# Nanobody substitutions against ferrous iron transport protein A

The target is ferrous iron transport protein A from Synechococcaceae.

Target sequence: MNLADAPLDQPLELLSLPSRPSLGNRLRAMGVKPGCHLVVVRRGRPGGILHLRMGLLDFMLRRGDAAQMEALPLSPTPGEDPPGTGGRPSPRPG

Starting nanobody, numbered sequentially rather than by an antibody scheme: QVQLQESGGGLVQPGGSLRLSCAASGFTSNEAYSSWVRQAPGEGREWVSDIEVDSGDIFYADSVKGRFTIARDNVKNTLYLLMDSLKSDDTAVYYCARARWIGDGEVAVYMHWGQGTQVTVSS

Here is the predicted structure of the unmutated complex.
């Protein structure tokens, strides 16, 4: 899923960075890179700001830039599958 | 160089009210968020409320919605948090913080933090 539309307060693993080199390099310099774990803390309106947390680091991106960043849920949420690996979960309780 | 100073904390009974203030000096531009963040002993930081500076959009944590009100006075350069219906779970040190856009305005980070003011809710 793209990061701009990810659920709030859910641990995620980052898979990709934005394509613009200046932004990608800045994020890497901050330790924000594929494989890092982060949470969406707050999400603004379309065209607004996304607040992200990685460990003790809180940072904000424009939602347009965050939409280029793919992420996956880290911990099991009821009924969610990890991407790229088959396996259907057991039916849900609710 | 922004300097932030919180005030208005104290001891209050459950159901009581407090108003926190955060005076800023040495003002700068490019702010993204003006925020209240709290931390209880042995716990992580919780973003309680924010104002997104450009849009005026306001955020409240679910734990405080309907009880807390954030406000900003741009003339006095002061951020407020009005806290009503206080509960023991609201006991924490409350910090104000400012996030600023850095570089070419692509990323914002919290660069300025106050010293904190203690709020204690107990009977």
């Amino acid at each position: 899923m793209n990061l701009a539309d990810a659920p709030l307060d859910q641990p995620l693993e980052l898979l990709s960075l934005p394509s613009r080199p200046s932004l990608g390099n800045r994020l890497r310099a901050m330790g924000v890179k594929p494989g890092c774990h982060l949470v969406v803390v707050r999400r603004g309106r379309p065209g607004g700001i996304l607040h992200l947390r990685m460990g003790l680091l809180d940072f904000m991106l424009r939602r347009g830039d965050a939409a280029q960043m793919e992420a996956l849920p880290l911990s099991p949420t009821p009924g969610e599958d990890p991407p790229g690996t088959g396996g259907r979960p057991s039916p849900r309780p609710g | 160089q922004v300097q932030l100073q919180e005030s208005g904390g104290g001891l209050v009974q459950p159901g009581g009210s407090l108003r926190l203030s955060c005076a800023a000096s040495g003002f700068t531009s490019n702010e993204a968020y003006s925020s209240w963040v709290r931390q209880a002993p042995g716990e992580g930081r919780e973003w309680v409320s924010d104002i997104e500076v450009d849009s005026g959009d306001i955020f409240y944590a679910d734990s405080v919605k309907g009880r807390f009100t954030i406000a900003r006075d741009n003339v006095k350069n002061t951020l407020y948090l009005l806290m009503d219906s206080l509960k023991s779970d609201d006991t924490a040190v409350y910090y104000c913080a400012r996030a600023r856009w850095i570089g070419d305005g692509e990323v914002a980070v919290y660069m300025h933090w106050g010293q904190g003011t203690q709020v204690t809710v107990s009977s």

All structures and outcomes here are computed predictions, and no binding has been measured.

## CDR3 along the target strand

The first mutant, Ala108Pro, comes out far behind the starting design in the prediction. Binder Ala108 lies against target Met60 and forms a backbone hydrogen bond with it. Proline keeps both interactions, but the surrounding loop changes. Binder Tyr110 gains a backbone hydrogen bond to target Asp58, while Trp101 and Gly105 let go of target Arg62, and Glu106 stops resting against target Arg20. The rigid ring probably alters how CDR3 lies along the strand. The starting design remains the template, meaning the best design so far, on which each new mutant is built.

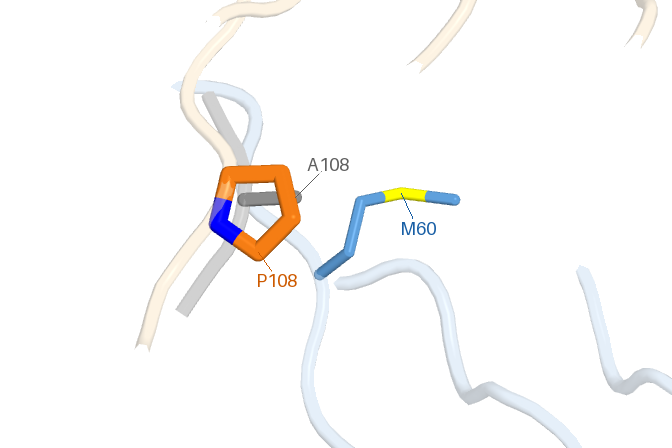
Ala108Pro beside target Met60, with the old side chain in gray, the new one in orange and the target in blue. In every panel, a dashed line is a polar contact in that particular model; the text counts only contacts that most of the models share.

Ala108Trp comes out behind the template. The indole extends the contact from target Met60 to Leu61 and Arg62, and the backbone bond survives. As with proline, however, binder Tyr110 pairs with target Asp58 while Trp101 and Gly105 lose target Arg62. The shared pattern suggests that alanine suits this position because it leaves the rest of the loop undisturbed.

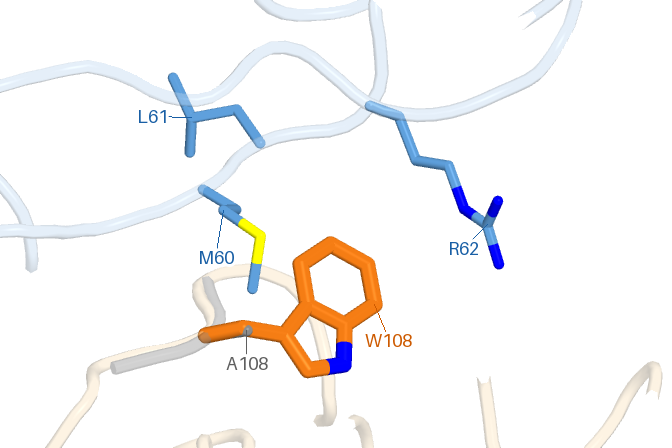
Ala108Trp with target Met60, Leu61 and Arg62.

## CDR2 and the tip of CDR3

With Asp57Glu in CDR2, the design comes out ahead in the prediction. The aspartate has no lasting contact with the target. Glutamate lies against target Arg45, forms a salt bridge with it and hydrogen-bonds to its backbone. The charge is unchanged, so the gain probably comes from the reach of one extra methylene. This mutant becomes the template.

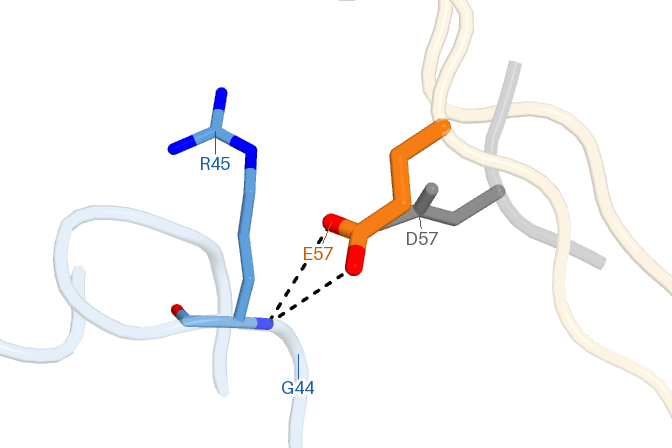
Asp57Glu near target Gly44 and Arg45.

Asp50Trp comes out about level and is not kept. Binder Asp50 forms a salt bridge with target Arg42, whereas tryptophan rests against that arginine, and binder Tyr110 loses its hydrogen bond to it. Aromatic rings can be good partners for arginine, so the new packing may roughly offset the lost polar interactions.

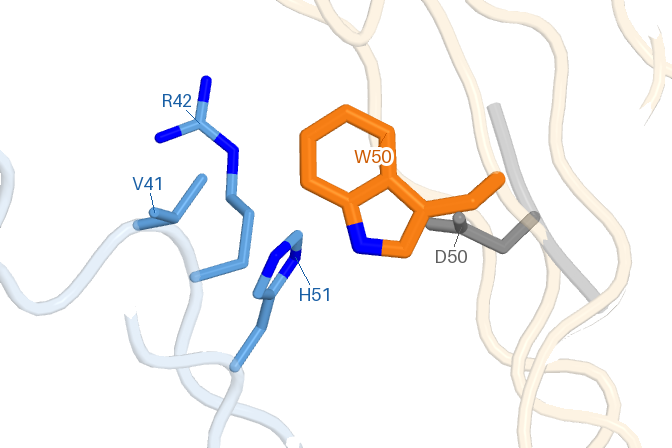
Asp50Trp among target Val41, Arg42 and His51.

The prediction puts Glu106Asp, in CDR3, ahead of the template. Glutamate touches target Arg20, Ser22 and Leu23, with a salt bridge to Arg20 and a hydrogen bond to Ser22. Aspartate gives up Ser22 but stays against Leu23 and bridges to both Arg20 and Arg26. Here the shorter acid seems to place its charge better between the target's arginines. Glu106Asp joins Asp57Glu in the template.

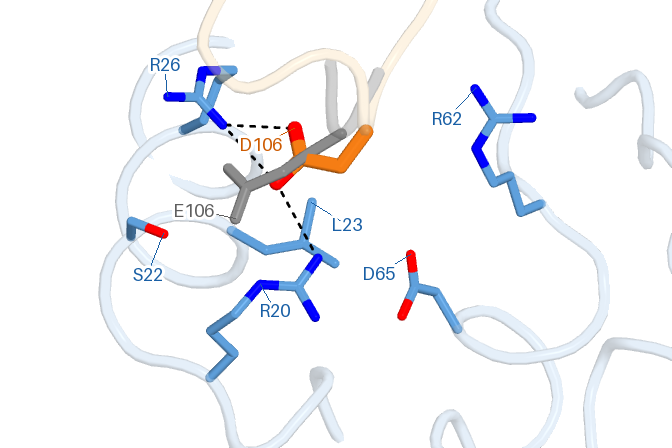
Glu106Asp with nearby target residues, including Arg20, Ser22, Leu23 and Arg26.

Val107Gly falls far behind. Binder Val107 sits between a target helix and strand, touching Arg26, Met30, Phe59 and Leu61. Glycine only grazes target Met60, and the nanobody shifts position. Binder Ile102 and Val109 find new hydrophobic contacts, but Trp47, Glu52 and Glu57 each lose an interaction. The valine appears to be an anchor that helps seat the whole binder.

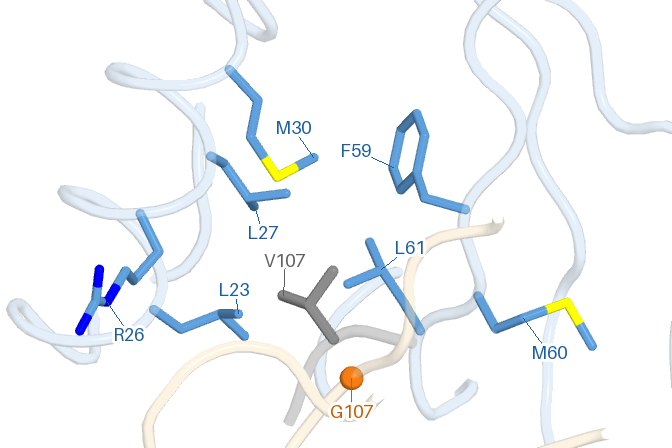
Val107Gly with target Arg26, Met30, Phe59, Met60, Leu61 and their neighbors.

In the binder's CDR2, Phe59Pro comes out behind in the prediction. The phenyl ring covers target Arg42, Arg43 and Gly44, while proline holds no steady contact with the target. Binder Trp47 also parts from target Arg53. Loss of the broad aromatic surface is the likely cost, though proline may also strain the local backbone.

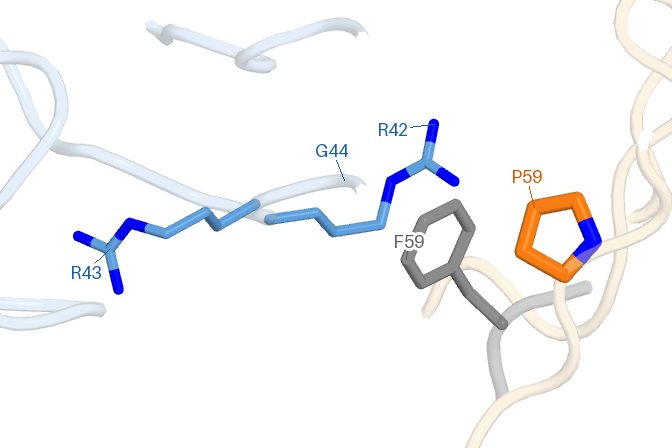
Binder Phe59Pro opposite target Arg42, Arg43 and Gly44.

Glu52His ends up far behind the template. Binder Glu52 rests on target Ile49, and histidine fails to keep that contact. Nearby, binder Phe59 comes away from target Arg43 and Gly44, and Trp47 from target Arg53. Replacing an acid with a mostly neutral ring may loosen CDR2 on this arginine-rich surface.

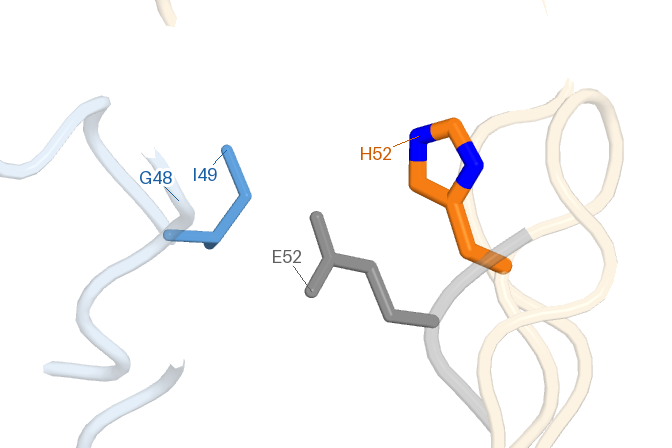
Glu52His beside target Gly48 and Ile49.

Val107Thr comes out behind. Threonine is close to valine in shape and still touches target Met30 and Leu61, but it loses target Arg26 and Phe59. The binder's own Trp47 and Phe59 also shed contacts. A hydroxyl in place of a methyl probably fits poorly in this largely nonpolar pocket.

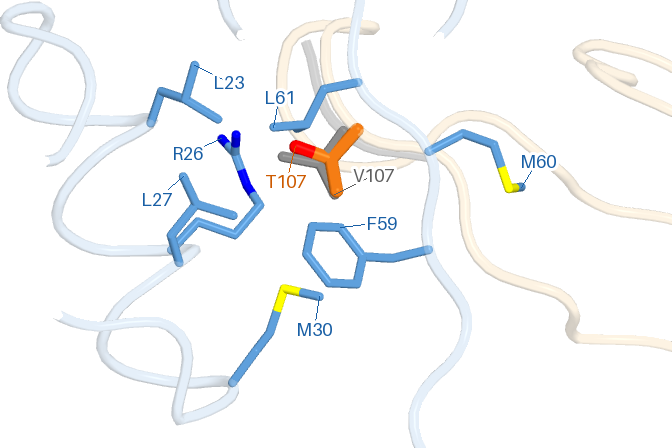
Val107Thr amid target residues including Arg26, Met30, Phe59 and Leu61.

For Asp106Gln, the prediction places the mutant behind the template. Glutamine stays against target Leu23, but its neutral amide cannot replace the salt bridges to target Arg20 and Arg26. Farther away, the bridge from binder Glu57 to target Arg45 is lost too. Together with the glutamate result, this suggests that position 106 needs a negative charge, preferably on a short side chain.

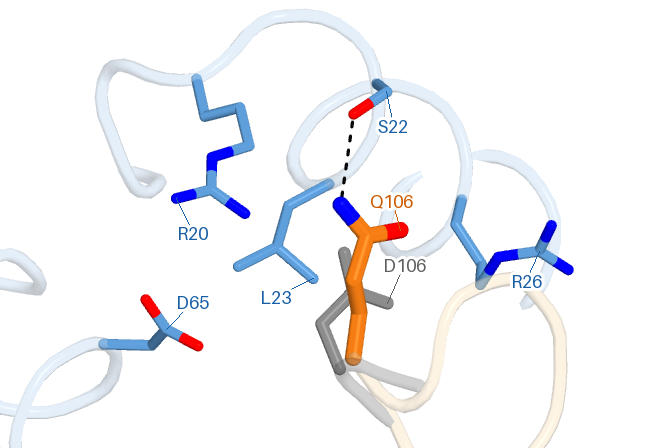
Asp106Gln with target Arg20, Ser22, Leu23, Arg26 and Asp65.

Asp104Trp lands far behind. Binder Asp104 hydrogen-bonds to Ser22 in the target helix, whereas tryptophan finds no stable partner. In CDR2, Glu57 loses its bond to the backbone of target Arg45, and Phe59 leaves target Arg43. A small polar residue seems to suit this spot, although the mutant does not separate the lost bond and charge from the added bulk.

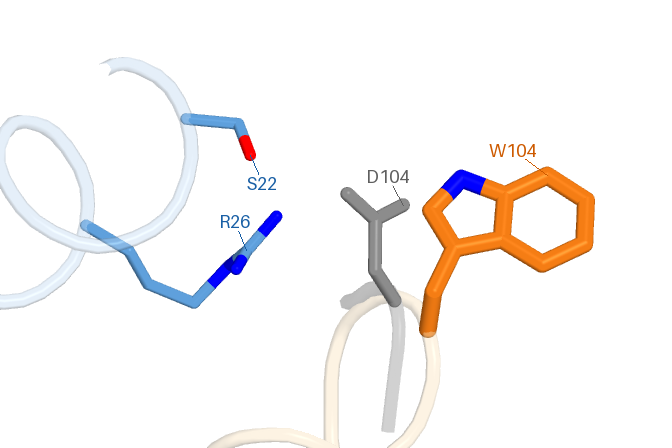
Asp104Trp near target Ser22 and Arg26.

## CDR1 and the end of CDR3 over the target strands

Tyr33Thr, in CDR1, comes out far ahead in the prediction. Tyrosine lies on target Ile49 and Met60, while threonine only brushes these residues and Arg42. The gains appear elsewhere. Binder Arg45, in the framework, makes a backbone hydrogen bond to target Arg53, Trp47 meets target Val41, and Glu52 settles against target Arg42. In exchange, Trp47 leaves target Arg53 and Asp58, and Glu57 loses its bond to the backbone of target Arg45.

A plausible reading is that the bulky tyrosine, despite its own contacts, keeps its neighbors from seating well. Tyr33Thr is carried forward in the template with Asp57Glu + Glu106Asp.

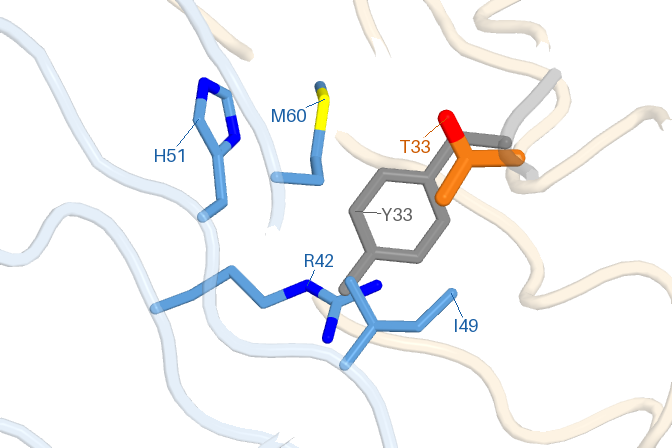
Tyr33Thr facing target Arg42, Ile49, His51 and Met60.

Val109Ile is roughly even with the new template. Valine only skims target Met30, Asp58, Phe59 and Met60. Isoleucine makes firmer contact with target Phe59, and binder Trp101 picks up target Leu61. The contacts do not explain why this extra packing brings no advantage, and valine stays.

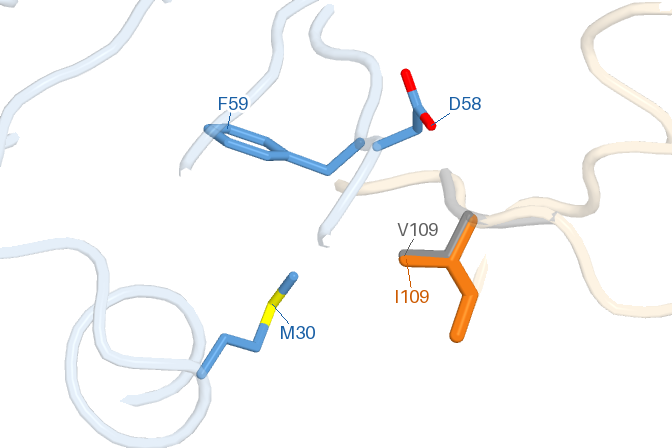
Val109Ile with target Met30, Asp58 and Phe59, the old binder overlaid on the new pose.

Tyr110Phe comes out neither ahead nor behind. Both rings lie against target His51, Asp58 and Met60, which suggests that in this template the ring does the work and the hydroxyl adds little. The template keeps tyrosine.

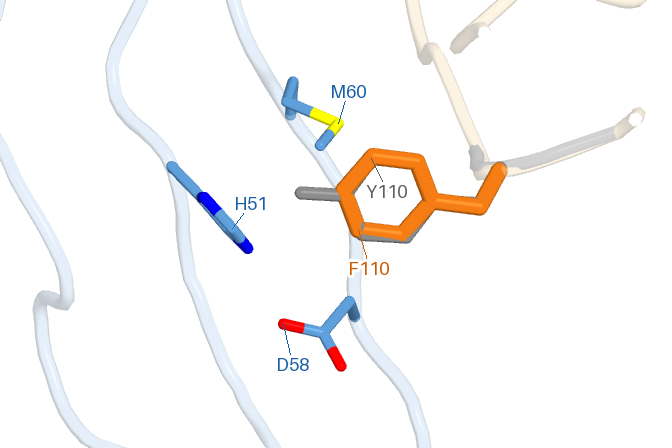
Tyr110Phe with target His51, Asp58 and Met60, the old binder superimposed on the new pose.

## Around target Arg42, Arg26 and Arg45

Glu52Gln drops far behind in the prediction. In the current template, binder Glu52 touches target Arg42 and Ile49, with a salt bridge to the arginine and a hydrogen bond to the Ile49 backbone. Glutamine retains only the packing against Ile49. The framework contacts with target Arg53 and Val41 that arrived with Tyr33Thr also disappear. Since glutamine is nearly the same size as glutamate, the missing charge is the likeliest cause.

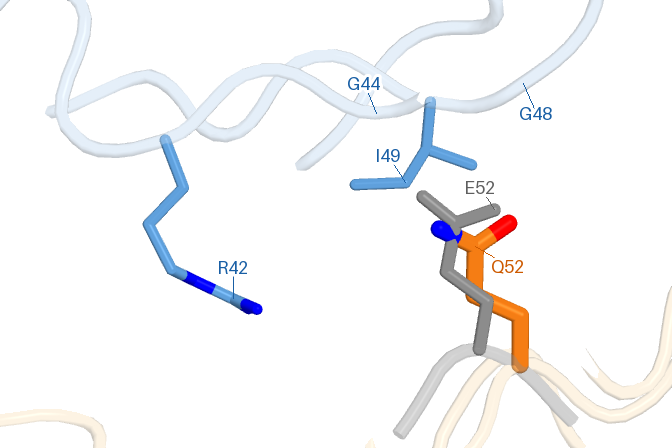
Glu52Gln with target Arg42, Gly44, Gly48 and Ile49.

Glu52Thr also comes out far behind. Threonine is short and neutral, and it maintains none of the glutamate's contacts. Binder Trp47 trades target Val41 for Asp58, Phe59 loses target Gly44, and Thr33 replaces Ala99 against target Met60. Histidine, glutamine and threonine differ in shape but all lack a carboxylate, which again points to charge.

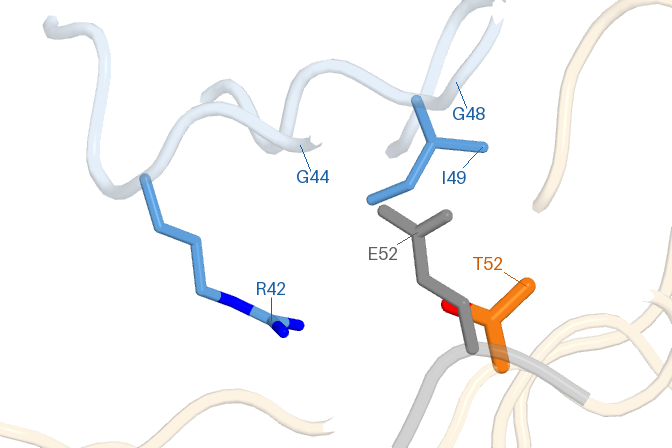
Glu52Thr beside target Arg42, Gly44, Gly48 and Ile49.

With Ile102Gly, the prediction is about unchanged. Removing the side chain ends its contact with target Arg26, but binder Asp104 now rests against that arginine and may compensate. Unlike Val107, this hydrophobic residue appears dispensable. The substitution is not carried forward.

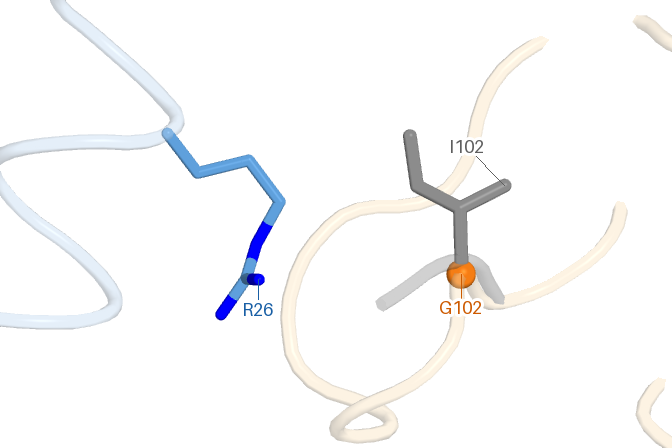
Ile102Gly next to target Arg26.

Val107Trp comes out behind the template. Tryptophan touches the same target residues as valine (Arg26, Leu27, Met30, Phe59 and Leu61), while binder Ile102 loses target Arg26. That loss is a weak explanation, given the Ile102Gly result. More likely, valine already fills the pocket and the indole crowds it. Across the variants, a compact nonpolar side chain fares best.

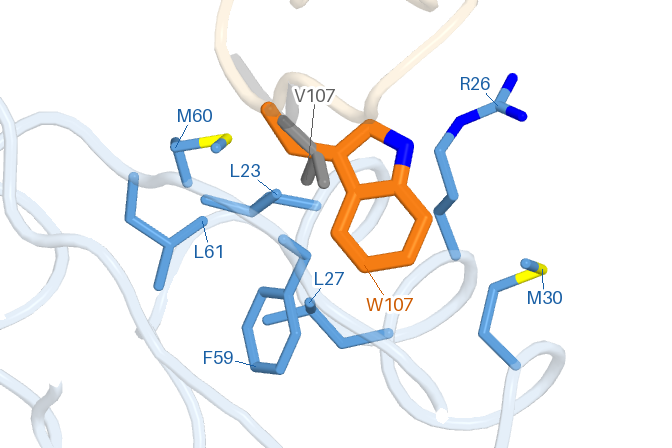
Val107Trp with target Arg26, Leu27, Met30, Phe59, Leu61 and surrounding residues.

Glu57Trp falls far behind in the prediction. The indole lies against target Gly44 and Arg45 but cannot form glutamate's salt bridge with that arginine. New contacts appear at binder Trp47, Asp50 and Ser55, but the framework loses target Arg53 and Val41, and Glu52 no longer lies against target Arg42. As aspartate also trails glutamate here, the position seems to need both charge and reach.

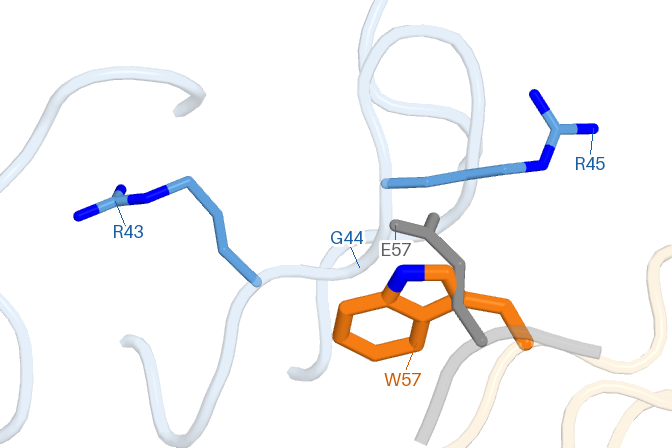
Glu57Trp near target Arg43, Gly44 and Arg45.

## The whole interface

The best design is Tyr33Thr + Asp57Glu + Glu106Asp. It comes out far ahead of the starting nanobody, and its interface is predicted with confidence.

Final sequence: QVQLQESGGGLVQPGGSLRLSCAASGFTSNEATSSWVRQAPGEGREWVSDIEVDSGEIFYADSVKGRFTIARDNVKNTLYLLMDSLKSDDTAVYYCARARWIGDGDVAVYMHWGQGTQVTVSS

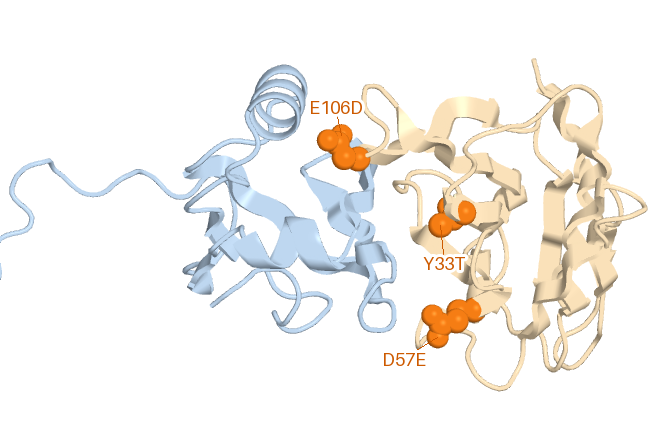
The final complex, with the target in pale blue, the binder in pale orange and the side chains that differ from the start as orange spheres.

The predictions favor a binder that meets this target's arginines with acids of matching length. Glutamate is preferred at binder positions 52 and 57, facing target Arg42 and Arg45, and aspartate at 106, between target Arg20 and Arg26. The favored nonpolar core has Val107 in the pocket between helix and strand, with a small Ala108 paired to the backbone of target Met60. Binder Phe59 supplies an aromatic face over target Arg42 and Gly44, and Asp104 a hydrogen bond to target Ser22. At binder position 33, the smaller threonine is strongly favored over tyrosine, apparently because it lets CDR2 and the framework settle.

Binder positions 50, 102, 109 and 110 each tolerate the one substitution tried. The predictions disfavor removing the charge at 52, 57 or 106, placing proline at 59 or 108, and making 107 tiny or polar. They also disfavor tryptophan at 57, 104, 107 and 108, even where it touches more of the target.